Student: Which surface of the TfoX N-terminal domain-containing protein from Hyphomicrobiales are we covering with this nanobody?

The target sequence is MGVSETAKALFDKLVHQQGDKLGVDVGKMLHADALRVAGKGFAFATGDRIVMKLPKERIDELEGEGVGERMTMGSGLKQRTMREWIAIPCDEDEACLELADEARRFVQSL

The starting binder is QVQLQESGGGLVQPGGSLRLSCAASGTISSSDVLGWYRQAPGKERELVASILSDGSTKYAESVEGRFTISRDNVKNTLYLQMNSLKPEDTAMYYCRDLYTNSWGQGTQVTVSS

Structure prediction before any mutation:
Amino acid sequence: MGVSETAKALFDKLVHQQGDKLGVDVGKMLHADALRVAGKGFAFATGDRIVMKLPKERIDELEGEGVGERMTMGSGLKQRTMREWIAIPCDEDEACLELADEARRFVQSL
Amino acid sequence: QVQLQESGGGLVQPGGSLRLSCAASGTISSSDVLGWYRQAPGKERELVASILSDGSTKYAESVEGRFTISRDNVKNTLYLQMNSLKPEDTAMYYCRDLYTNSWGQGTQVTVSS
């Protein structure tokens, strides 16, 4: 399992929060359960963090505020920064709840 | 494939009560979030209530105070107690496992005015 108990519990709260929104369900994204809107993923848990899709400029603001870190994939020379994905520590419950709604709206607009 | 089976629907007068049950067959015992949804003719399916495995609940504004969701984690059974029923509650009611996106076949609730 690549998800801590604390991150799983927070993700369950996000599923509970978002489950009444139009078009929202849970599905697989890579190897994780992810919240989706109209089939497009916007949040998932990994390790001790919640990862969410937000506009690049919004993530720049959140990193500057110390809320989270832009997600990276790969290692070494193949490492890349995911421009529209931010990883937030799962102990930031309030931030995660607020940003999950923002992430849903962003992904729904795409 | 998980199968969900609703029961307890029927015809009732305004102000009456019904209790819906949703039983699972298969492997839904690992589900952490369960919910009841309803769909009235000509409307989209909407969440009525949902419940986490720890007992935390959420209700649609239109049913809060009248409906109570509960779950029996040993039997993997989901319940919806519906009190003070109104004609607006008339709909097909579905249970759903949010993690597997599994739905039951539905049970009709009709509140005659």

Tutor: A largely helical patch, including target K8, F11, D12, K13, V15 and H16, with D20 in a loop and V26 and D33 in strands. All structures and outcomes here are computed, not measured. Numbering runs sequentially along each chain, not by an antibody scheme. Each trial modifies, and is compared with, the best design so far, called the template.

Student: Is Y99W, in the binder's CDR3 loop, favourable or unfavourable for binding?

Tutor: Unfavourable, by prediction. Tryptophan enlarges the ring and removes tyrosine's hydroxyl. Neither the starting binder nor this variant has a reliable pose, so contacts cannot explain the difference.

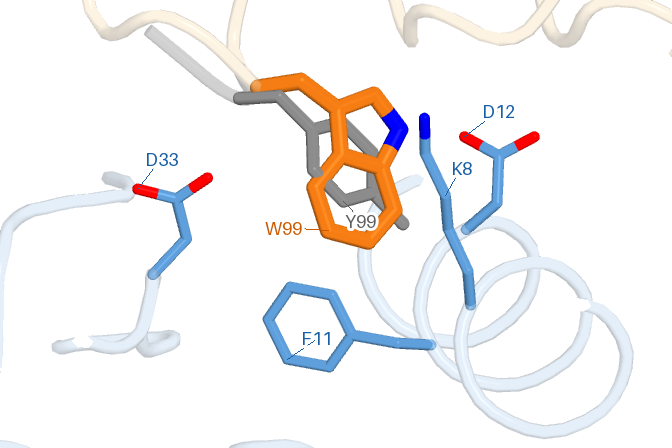
Y99W is shown with the old side chain in gray, the new one in orange, and target K8, F11, D12 and D33 in blue. Here and below, any dashes link polar atoms that lie close in one sampled model; the text goes by what most predictions agree on, which may be fewer bonds.

Student: If the template acquires L52R in CDR2, with L98N and Y99F in CDR3, which way does binding move?

Tutor: Downward, the prediction says. Two hydrophobic leucines become charged or polar, and the tyrosine loses its hydroxyl. The placement stays uncertain, and no single replacement can be blamed.

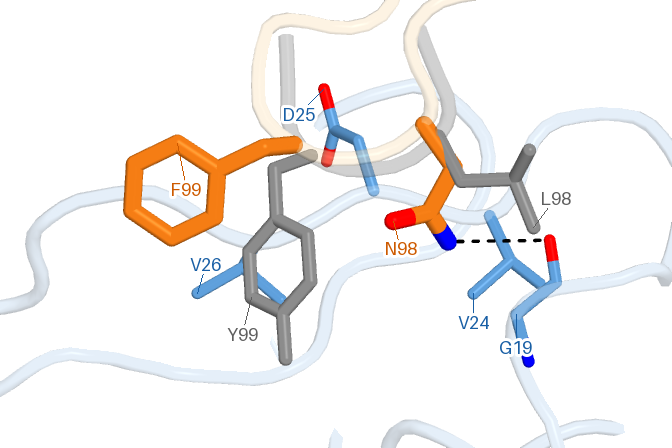
Y99F and L98N appear with target G19, V24, D25 and V26.

Student: Does pairing L52M with T57L in CDR2 favour or disfavour binding?

Tutor: It disfavours predicted binding. Methionine is more flexible than leucine, and position 57 trades a small polar side chain for a greasy one. There are no dependable contacts to interpret.

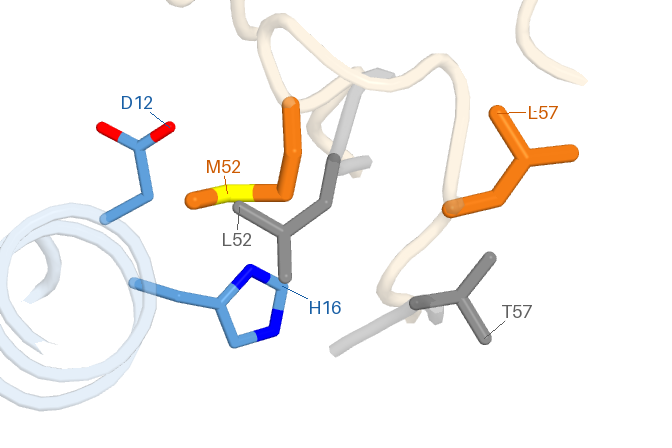
L52M and T57L are drawn with target D12 and H16.

Student: Does S50V, in CDR2, cost us anything?

Tutor: Yes, modelled binding falls. Valine puts a branched hydrocarbon where serine offers a hydroxyl, but without a settled pose the cause is unclear.

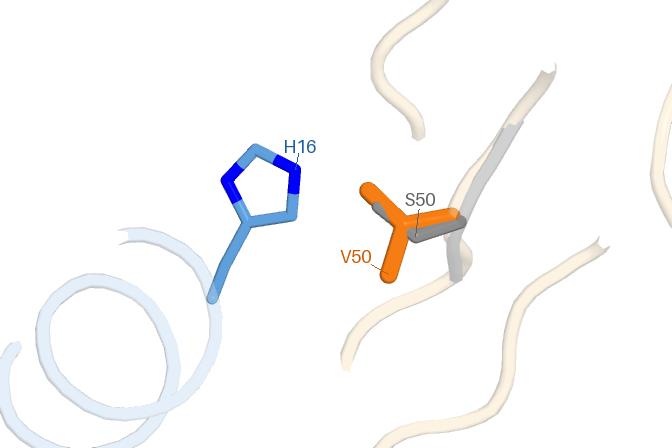
S50V is shown with target H16.

Student: Assume I51L and L52Q enter CDR2. Is binding predicted to drop?

Tutor: Yes, it is. One replacement shifts a side chain's branch point and the other introduces a polar amide. What either touches is unresolved.

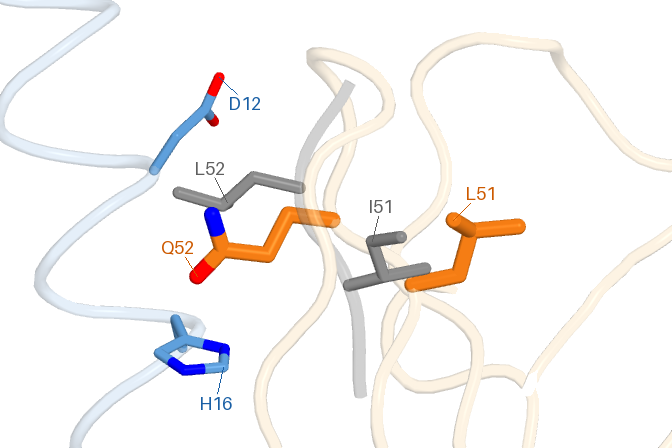
I51L and L52Q appear with target D12 and H16.

Student: Verdict on S50F, L52T and Y99H?

Tutor: Detrimental, as computed. CDR2 gains a bulky ring and exchanges a leucine for threonine, while CDR3 gets a smaller, more polar ring. No trustworthy interface emerges to explain it.

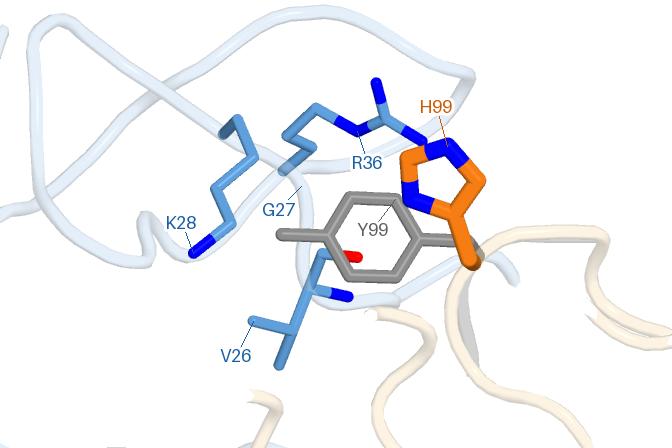
Y99H is drawn with target V26, G27, K28 and R36.

Student: Is K58R in CDR2, together with Y99W, favourable or unfavourable?

Tutor: It is predicted to be unfavourable. Arginine keeps the positive charge at 58 but does not rescue the tryptophan variant, whose placement is still doubtful.

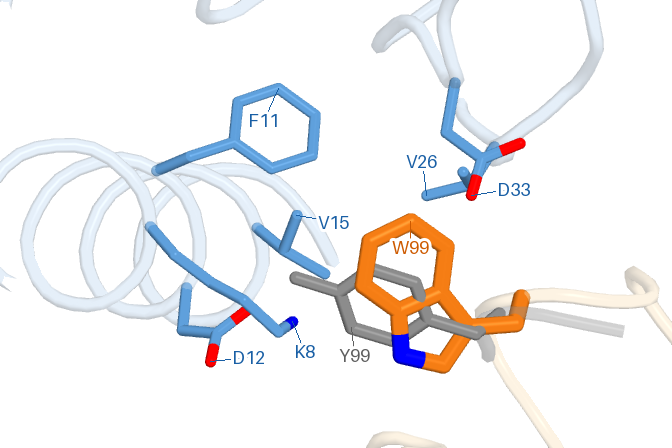
Y99W is shown with target K8, F11, D12, V15, V26 and D33.

Student: Where would binding go with T57Y alone?

Tutor: Most likely downward, according to the prediction. This puts a large aromatic side chain in CDR2, again with no reliable contacts to account for the result.

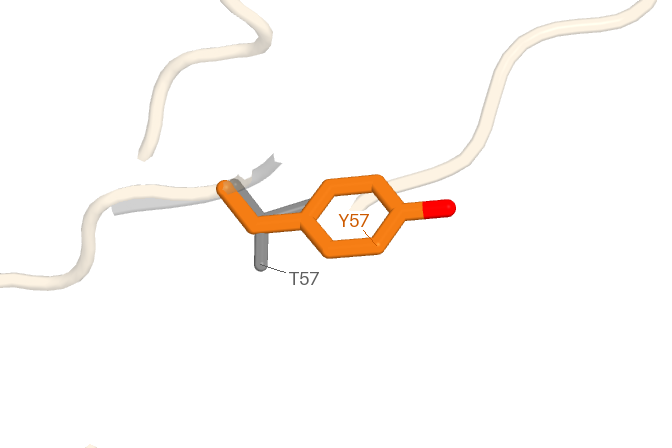
T57Y is shown with no target residue near enough to draw.

Student: Do S50Y, S56D and T57Q favour or disfavour binding?

Tutor: They disfavour it in the model. CDR2 gains a ring, a negative charge and a longer amide at once. The pose remains undetermined, and the starting binder is still the template.

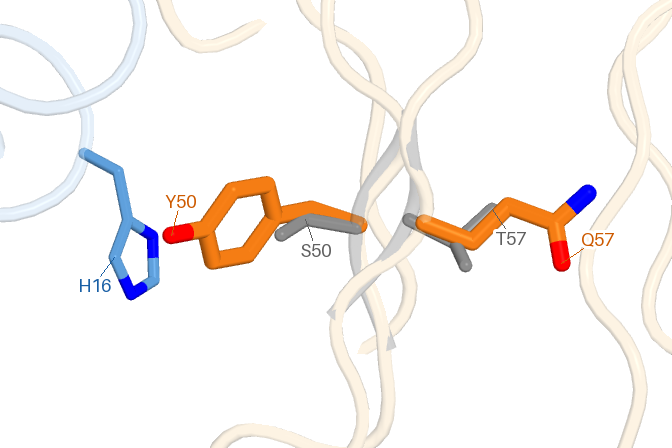
S50Y and T57Q appear with target H16.

Student: Is there any cost to K58T with L98A?

Tutor: Yes, binding is expected to weaken. Both side chains shorten, removing a charge from CDR2 and hydrophobic surface from CDR3. With no firm pose, I cannot say which matters.

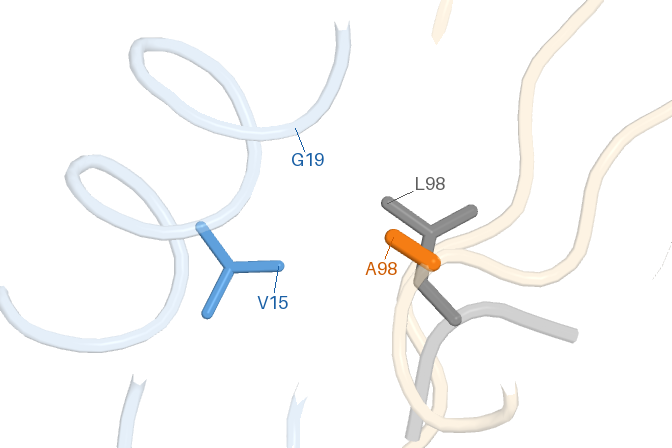
L98A is drawn with target V15 and G19.

Student: Suppose R96N is introduced in CDR3. Is binding predicted to drop?

Tutor: No, it is predicted to rise, and this becomes the template. The binder now has an interpretable pose, yet its N96 makes no persistent contact with the target. Perhaps the long, charged arginine hinders docking or alters the loop's shape, but the contacts do not establish that.

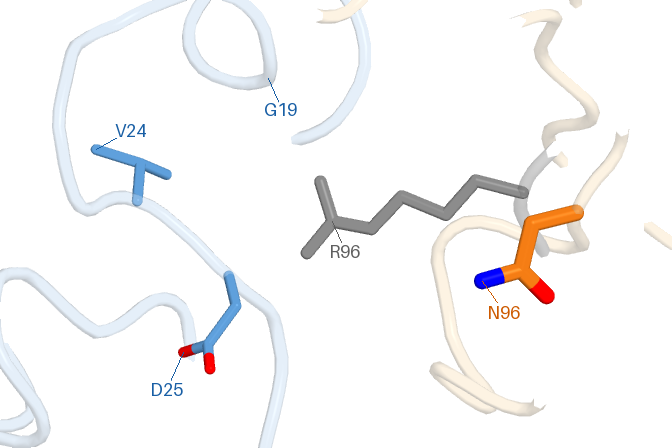
R96N is shown with target G19, V24 and D25.

Student: Verdict on D32R in CDR1, with K58Y and L98F?

Tutor: Strongly beneficial in the prediction, so all three join the template. Binder D32 forms a salt bridge with target K8, but also lies against the like-charged target D12. R32 rests against both and forms a salt bridge with D12, plausibly turning repulsion into attraction. Binder S53 gains a hydrogen bond to D12 too.

Binder Y58 keeps the lysine's contact with target H16, while giving up its salt bridge to D20 and its hydrogen bond to the Q17 backbone. Binder F98 covers target V15, as the leucine does, and also reaches G19. The charge reversal is an appealing explanation, but this trial does not isolate it.

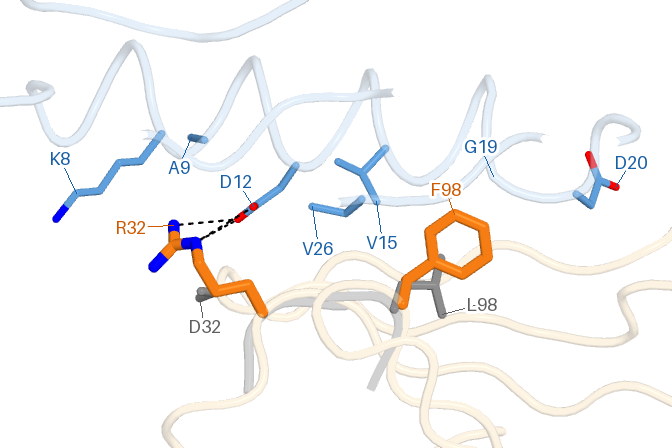
D32R and L98F appear with target K8, A9, D12, V15, G19, D20 and V26.

Student: Is S31L, in CDR1, favourable or unfavourable?

Tutor: Favourable for predicted binding, and it is carried forward. Neither serine nor leucine touches the target consistently. Elsewhere, binder V33 trades contact with target V15 for H16, and the binder's framework Y37 gains a hydrogen bond to target D20. That suggests an indirect effect, perhaps a shift in how the binder sits.

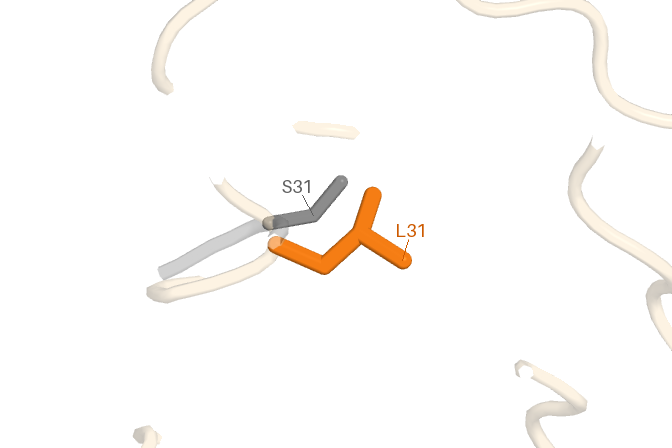
S31L is shown without target residues, none being close enough to draw.

Student: If the template acquires S50R and F98A, which way does binding move?

Tutor: Upward, as modelled, and the template takes both. Binder S50 only hydrogen-bonds to target H16. R50 lies against that histidine, hydrogen-bonds to its side chain and backbone, and reaches target D20 for a salt bridge. Arginine's length and charge seem well suited to this spot.

Meanwhile, binder F98, which in the outgoing template meets target V15, H16 and G19, shrinks to an alanine that only grazes V15 and V26. Binder V33 switches back from H16 to V15, and binder L52 loses contact with H16. Removing the ring may make room for the arginine, or may be a cost the arginine outweighs.

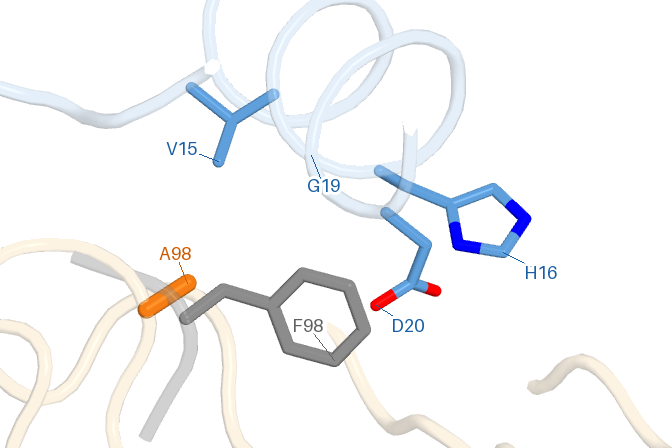
F98A is drawn with target V15, H16, G19 and D20.

Student: Do R32Q, R50K and Y99F together favour or disfavour binding?

Tutor: They heavily disfavour predicted binding, so the template stays. In the template, R32 pairs with target D12, and R50 engages target H16 and D20. Binder Y99 nestles against target F11, V15, V26 and D33 and hydrogen-bonds to D12.

Glutamine removes a charge, lysine keeps one with fewer hydrogen-bonding options, and phenylalanine lacks the hydroxyl. Any of these could matter, and the variant has no reliable pose to show which contacts survive.

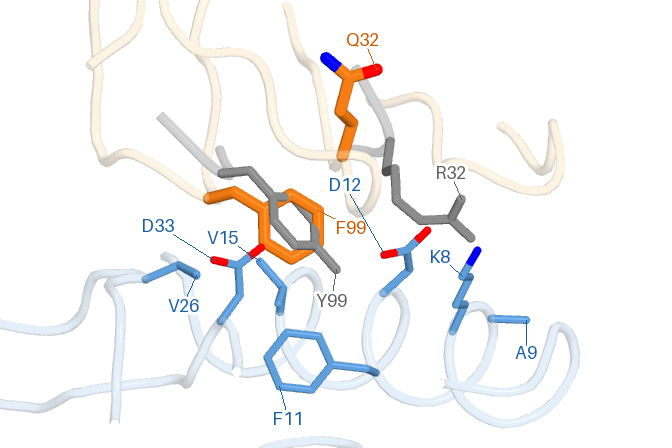
Y99F and R32Q appear with target K8, A9, F11, D12, V15, V26 and D33.

Student: Does D54M in CDR2, with Y99H, cost us anything?

Tutor: Yes, a great deal of predicted binding, and neither is kept. Binder D54 only brushes target A9 and K13, whereas Y99 supplies both packing and a hydrogen bond. Histidine may fill the tyrosine's place poorly, but exchanging an acid for hydrophobic methionine could also contribute. The variant cannot be placed with confidence.

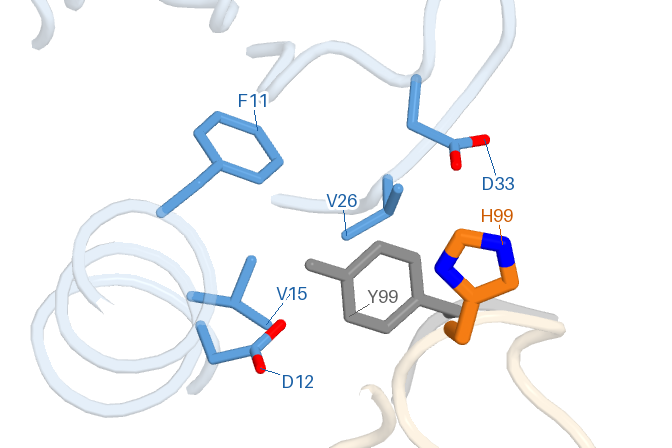
Y99H, overlaid on the template's pose, is shown with target F11, D12, V15, V26 and D33.

Student: Assume R32K and R50Q are introduced. Is binding predicted to drop?

Tutor: Yes, it is predicted to drop sharply, and the template is unchanged. Lysine could in principle still pair with target D12, though with different geometry, while neutral glutamine cannot reproduce R50's salt bridge to target D20. The pose becomes uncertain, and the two effects cannot be separated.

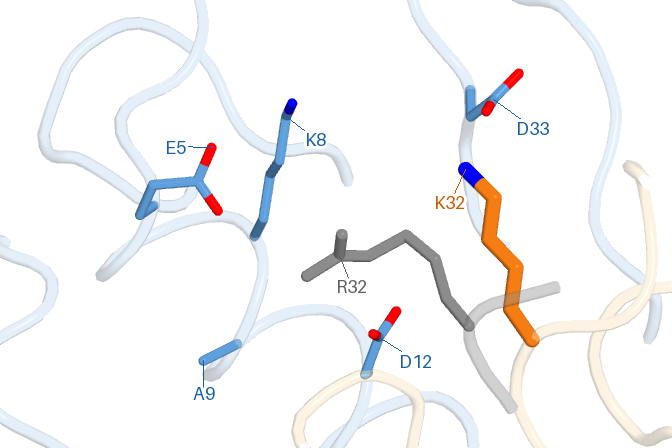
R32K is drawn with target E5, K8, A9, D12 and D33.

Student: Which design is best overall?

Tutor: The one carrying S31L, D32R, S50R, K58Y, R96N and L98A, the last reached through phenylalanine. It has a confidently modelled interface and is predicted to bind far better than the start.

Its sequence is QVQLQESGGGLVQPGGSLRLSCAASGTISSLRVLGWYRQAPGKERELVARILSDGSTYYAESVEGRFTISRDNVKNTLYLQMNSLKPEDTAMYYCNDAYTNSWGQGTQVTVSS

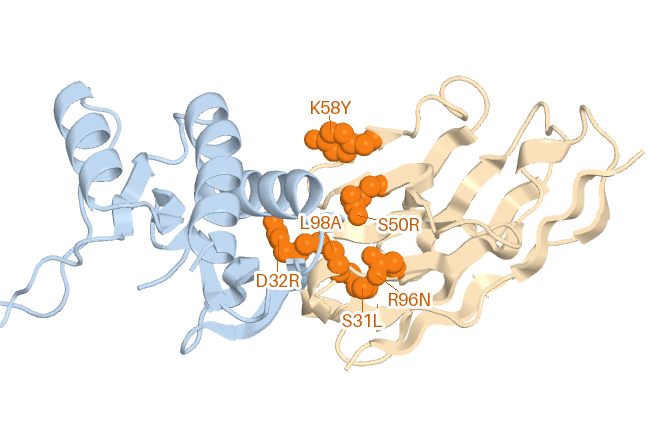
The final complex shows the target in pale blue and the binder in pale orange, with side chains that differ from the start as orange spheres.

Student: So what does this target want from a binder?

Tutor: The predictions favour long, positive side chains facing its acids: arginine at binder position 32 for target D12, and at 50 for target D20 and H16. They also favour tyrosine at 99, which combines packing around target F11, V15 and V26 with a hydrogen bond to D12.

Around these, the binder's hydrophobic V33 meets target D12 and V15, its L52 meets D12 and K13, its aromatic Y58 leans on H16, and its Y37 hydrogen-bonds to D20. Binder L31 and N96 seem to help indirectly. Position 98 can be small alongside R50, although alanine there fares worse when paired with K58T in the starting binder.

The predictions argue against an acid facing target D12, against arginine at binder position 96, and against replacing Y99 or the two interface arginines, even with similar residues. Much of that evidence comes from combined replacements, so each position's individual share remains an inference.